Biochemist: The target is a DUF2190 family protein from a Dehalococcoidia bacterium, possibly just one domain of it: MCRVDYRDVLSYSTGTFCILDIPAGTAITRSYFIVETTWTSGGSATMQIQESTGSNVVMISATDGAVSNMAEGVVLAAPTGDGSDVLSNVLTHADNFHTAARTVDFITGVADWTAGVGVLVVEYVVIPQ

The starting binder is a nanobody, numbered sequentially along its chain: QVQLVESGGGLVQAGGSLRLSCAASGSTFRRYFIGWYRQAPGKQRDFLAVIYGGGSADYADSVKGRFTISRDNAKNTAYLQMNSLKVEDTAVYYCAAFGDGRYFGTYWGQGTQVTVSS

Where does it sit?

Structural biologist: Across target strands bearing T46, Q48 and I107, and loops bearing T14, S44, A62, T63 and V110. The nanobody uses all three binding loops, the CDRs, plus framework residues Y37 and F47. Every structure and outcome here is a model's prediction rather than a laboratory measurement.

Biochemist: In CDR3, D100 hydrogen-bonds to target T63 and the backbone of A62 and T63, while T106 hydrogen-bonds to target T14. Do D100Y and T106D improve or worsen predicted binding?

Structural biologist: They worsen it greatly, leaving no reliable pose, so we keep the starting design. Tyrosine probably cannot reproduce the compact carboxylate's bonds, though T106D may contribute too.

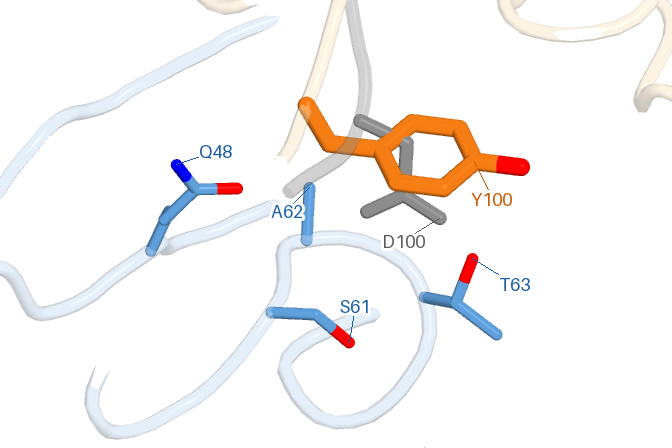
D100Y laid onto the earlier pose near target A62 and T63, with the old side chain gray, the new one orange and target residues blue. In every panel, a dashed line is a polar contact in that particular model; the description keeps to bonds found in a majority of the models.

Biochemist: F33 in CDR1 rests against target T46 and A62. In CDR3, G99 grazes target Q48 and Y103 has no stable contact. What do F33L, G99S and Y103P do to affinity?

Structural biologist: They raise predicted affinity, making this the best design so far. L33 keeps only the A62 contact, S99 brushes Q48 and A62, and P103 meets target N56. The nanobody's Y52 gains target T63 and A66, and F47 gains target S44, while D58 loses its hydrogen bond to S44. A smaller residue at 33 and a stiffer CDR3 may let the surfaces settle together, but no replacement can take individual credit.

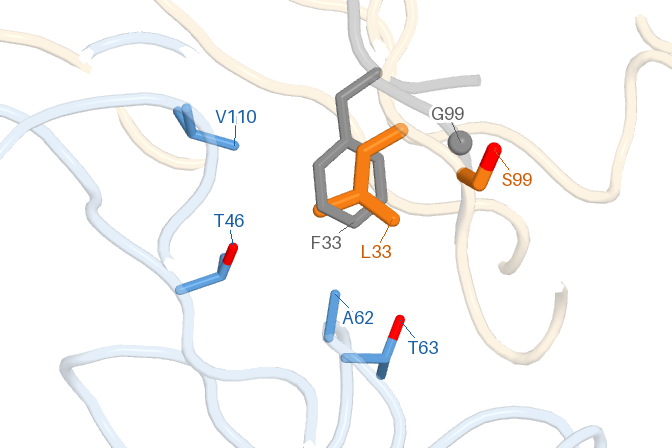
F33L and G99S with target T46, A62, T63 and V110.

Biochemist: We build on that, then. In CDR2, V50 contacts target V110 and D58 skims target S44. F104 in CDR3 lies against target I107, its backbone bonded to target Q50. Which way would V50P, D58N and F104N move binding?

Structural biologist: Sharply downward in the prediction, with no dependable placement. Proline could disrupt the nanobody's strand, and asparagine offers little nonpolar surface to I107.

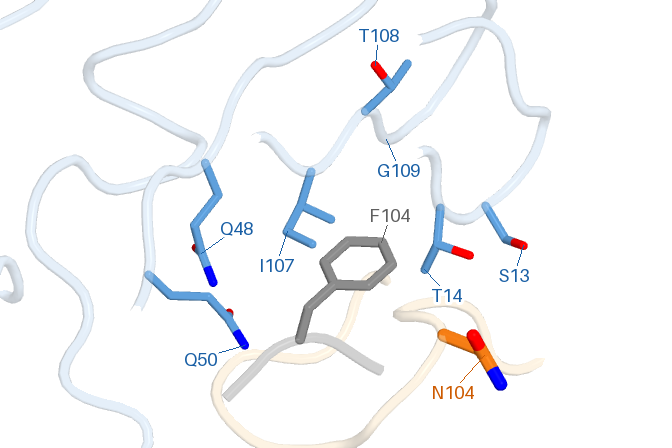
F104N laid onto the earlier pose near target Q50 and I107.

Biochemist: D58 has that light touch on target S44, and P103 sits against target N56. Is D58L with P103V a gain-of-affinity change?

Structural biologist: No, predicted affinity falls steeply and the pose becomes uncertain. Valine may relax a bend that proline holds, and leucine cannot hydrogen-bond to the serine.

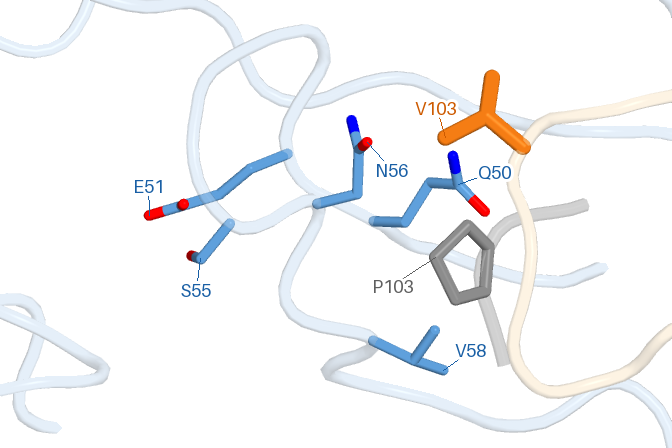
P103V laid onto the earlier pose near target Q50 and N56.

Biochemist: R30 in CDR1 grazes target D82, F98 in CDR3 presses on target V110, and F104 covers target I107. Do R30I, F98M and F104L help or hurt?

Structural biologist: They hurt modelled binding badly, and no convincing pose emerges. Methionine and leucine are still hydrophobic, so the flat shape of the rings may matter, although losing the arginine could count too.

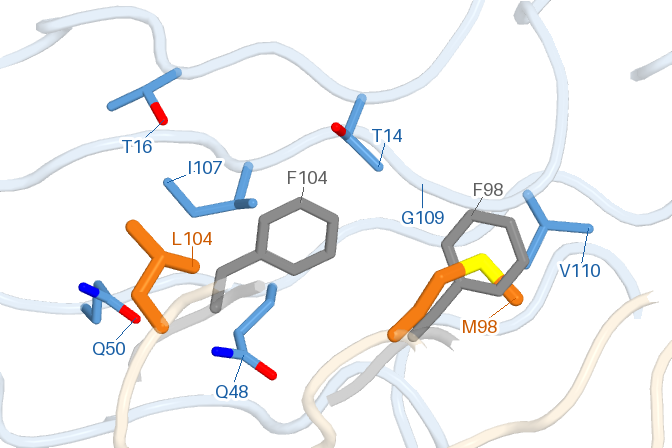
F104L and F98M with target I107 and V110.

Biochemist: D58 skims target S44, D100 holds the target's A62–T63 loop, and the backbone of R102 in CDR3 bonds to target Q48. What do D58E, D100P and R102I do to affinity?

Structural biologist: They reduce predicted affinity greatly, with no trustworthy pose. Proline removes the carboxylate and constrains the backbone, plausibly undoing several hydrogen bonds at once.

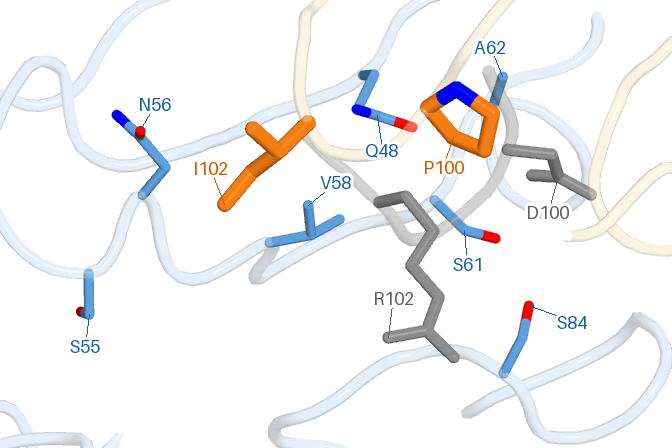
D100P and R102I laid onto the earlier pose near target Q48 and A62.

Biochemist: R31 in CDR1 only brushes target S84, as D58 does target S44. Where would R31N and D58Y take binding?

Structural biologist: Far downward, by the prediction, and the placement is unresolved. Such light contacts don't explain it.

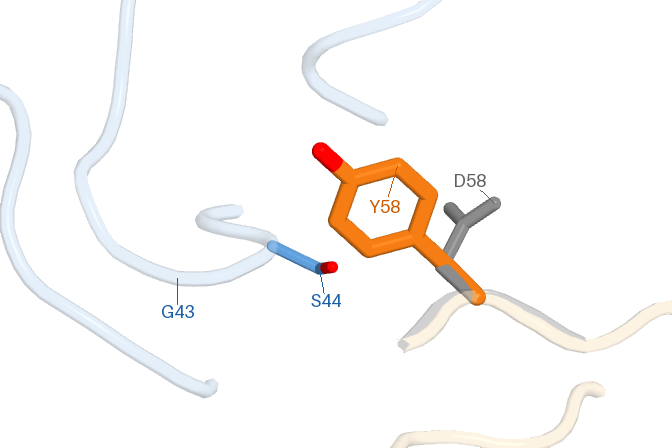
D58Y laid onto the earlier pose near target G43 and S44.

Biochemist: D58 is beside target S44, F104 is on target I107, and T106 now has no stable partner. Do D58G, F104Y and T106I gain affinity?

Structural biologist: No, predicted affinity drops, and the nanobody adopts a different pose. G58 grazes target F97, Y104 meets target V125, and I106 meets target P128. Those contacts say little about how the replacements suit the original site.

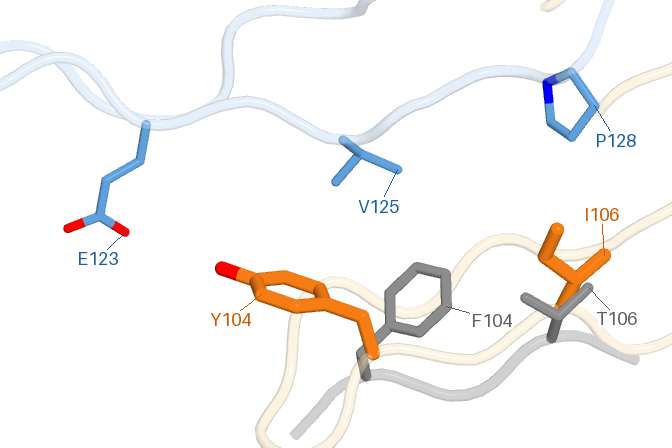
F104Y and T106I near target V125 and P128, with the old binder laid onto the new pose.

Biochemist: S99 lightly touches target Q48 and A62, and the backbone of G101 in CDR3 bonds to Q48. Do S99T and G101F improve or worsen binding?

Structural biologist: They worsen it severely in the model, which finds no reliable pose. Glycine may permit a close approach to Q48 that a bulky ring prevents.

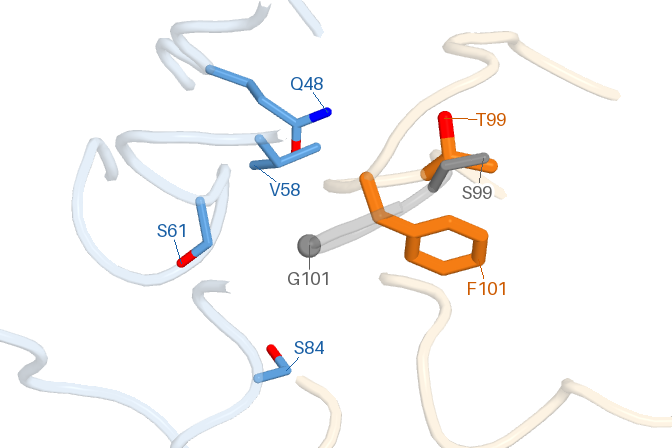
G101F and S99T laid onto the earlier pose near target Q48 and S61.

Biochemist: With V50 against target V110 and S99 close to target Q48 and A62, what do V50T and S99L do to affinity?

Structural biologist: They cut predicted affinity heavily, leaving the pose in doubt. Threonine brings a hydroxyl to a nonpolar contact, and leucine may crowd the loop.

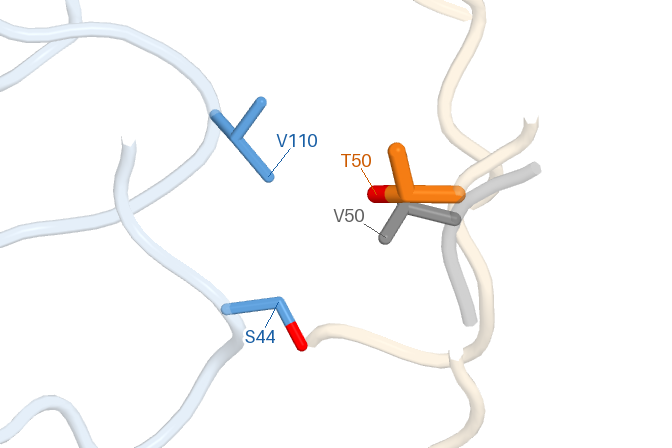
V50T with target S44 and V110.

Biochemist: F98 contacts target V110, R102 bonds through its backbone to target Q48, and P103 meets target N56. In what direction would F98L, R102W and P103D move binding?

Structural biologist: The prediction goes steeply downward, without a credible pose. Reduced cover for V110 or a reshaped CDR3 could each be responsible.

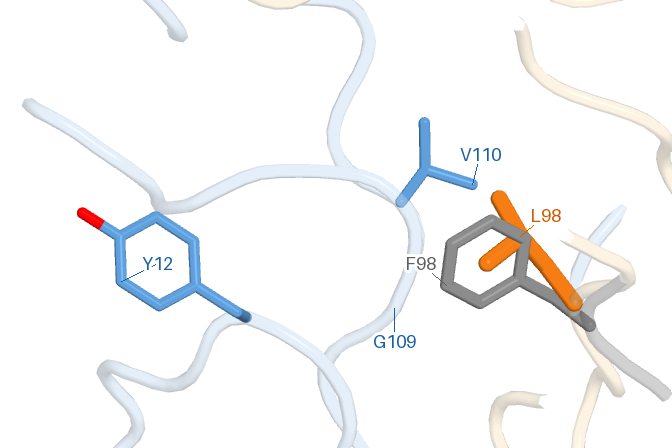
F98L laid onto the earlier pose near target Y12 and V110.

Biochemist: V50 touches target V110, Y52 in CDR2 lies over target T63 and A66, and S99 grazes target Q48 and A62. Are V50T, Y52H and S99H a gain?

Structural biologist: No, a large predicted loss, with no settled placement. Histidine may cover less of the target loop than tyrosine, and the variant again combines a polar 50 with a larger 99.

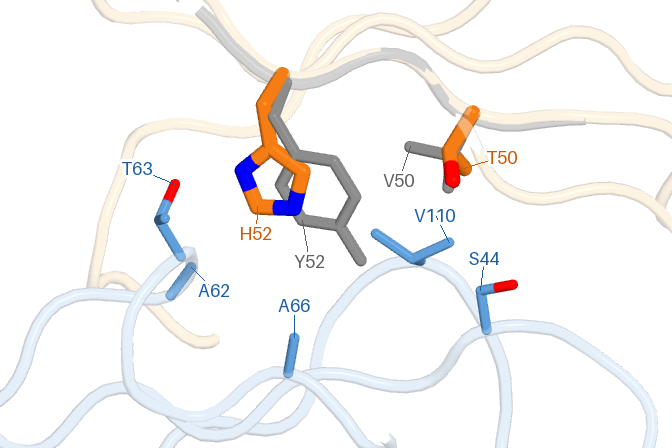
Y52H and V50T laid onto the earlier pose near target T63, A66 and V110.

Biochemist: Y52 and D100 both engage target T63, and F98 engages target V110. Do Y52H, F98Y and D100Y strengthen or weaken binding?

Structural biologist: They are predicted to weaken it greatly, and no pose is dependable. Two contacts with one target loop change together, so I can't tell whether the added hydroxyl at 98 is tolerated.

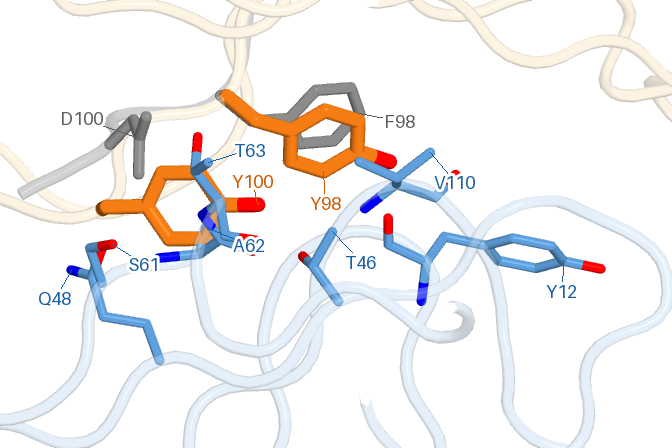
D100Y and F98Y laid onto the earlier pose near target A62, T63 and V110.

Biochemist: L33 rests on target A62, D58 skims target S44, and F104 lies against target I107. What do L33P, D58T and F104Y do to affinity?

Structural biologist: They lower computed affinity drastically, with no clear pose. Proline may distort the strand leaving CDR1, but the other replacements cannot be excluded.

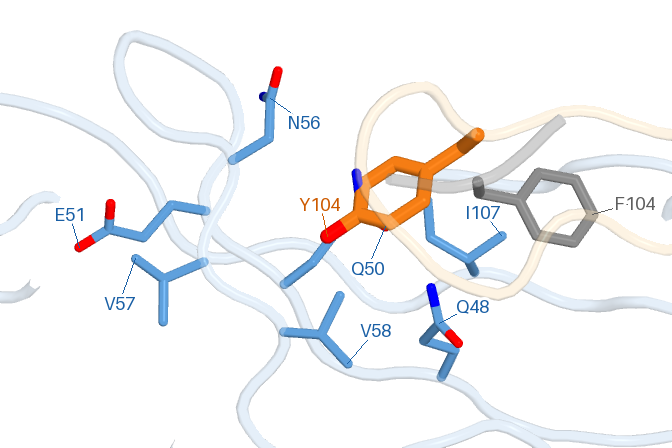
F104Y laid onto the earlier pose near target Q50 and I107.

Biochemist: Y52 covers target T63 and A66, D100 bonds to target A62 and T63, and P103 touches target N56. Which way would Y52P, D100E and P103A move binding?

Structural biologist: Strongly downward in the prediction, again without a reliable pose. Glutamate keeps the charge but may overreach, and the other replacements remove an aromatic contact and a backbone restraint.

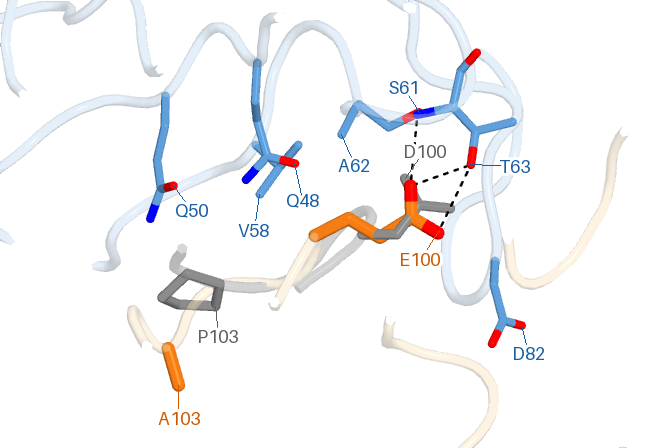
D100E and P103A with target Q48, A62 and T63.

Biochemist: R31 grazes target S84, while F104 contacts target I107 and bonds through its backbone to target Q50. Is R31Y with F104Y a gain-of-affinity change?

Structural biologist: Yes, predicted affinity improves, and both are kept. Y31 makes no stable contact. Y104 retains the old interactions, adds contact with target T14, and hydrogen-bonds to the backbone of target S13. That bond is a plausible reason, though neither replacement appears alone. The earlier losses with F104Y may reflect its companions, which both times included a change at D58.

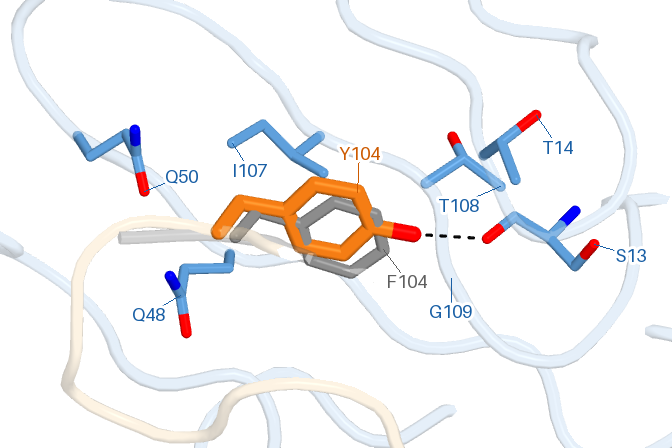
F104Y with target S13, T14, Q50 and I107.

Biochemist: Which design is best overall?

Structural biologist: That one, carrying R31Y, F33L, G99S, Y103P and F104Y. Its predicted binding is far better than the start's, though confidence in the interface is only moderate. Its sequence is: QVQLVESGGGLVQAGGSLRLSCAASGSTFRYYLIGWYRQAPGKQRDFLAVIYGGGSADYADSVKGRFTISRDNAKNTAYLQMNSLKVEDTAVYYCAAFSDGRPYGTYWGQGTQVTVSS

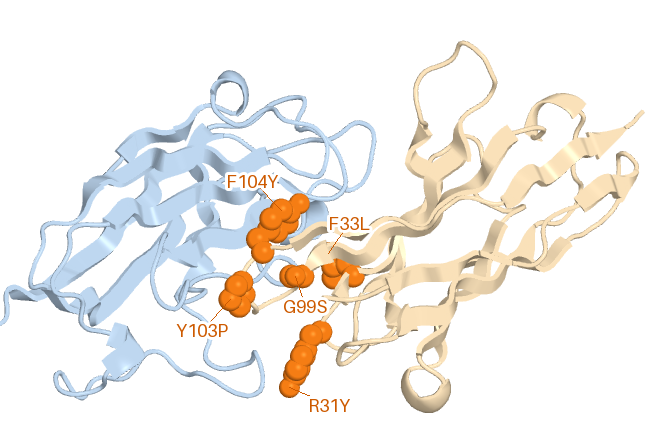
The final complex, with the target pale blue, the binder pale orange and side chains that differ from the start as orange spheres.

Biochemist: So what does this target want from a binder?

Structural biologist: The predictions favor nonpolar cover for target V110, supplied by the nanobody's F47, V50 and F98, with Y37 bonding to its backbone. At the target's A62–T63 loop, they favor a short carboxylate at binder position 100, with tyrosine at 52 nearby. In CDR3, they favor a small residue at 99, glycine at 101 and proline at 103, with the backbone free to bond to target Q48 and Q50. Tyrosine at 104 covers target I107 and reaches the S13 backbone.

They disfavor bulk at 99 to 101, proline at 33, 50, 52 or 100, a polar side chain at 50, and losing the rings at 98 or 104. Every variant replacing D58 also fares worse, despite its modest contact with target S44. Because the replacements always come in groups, each of these preferences remains an inference.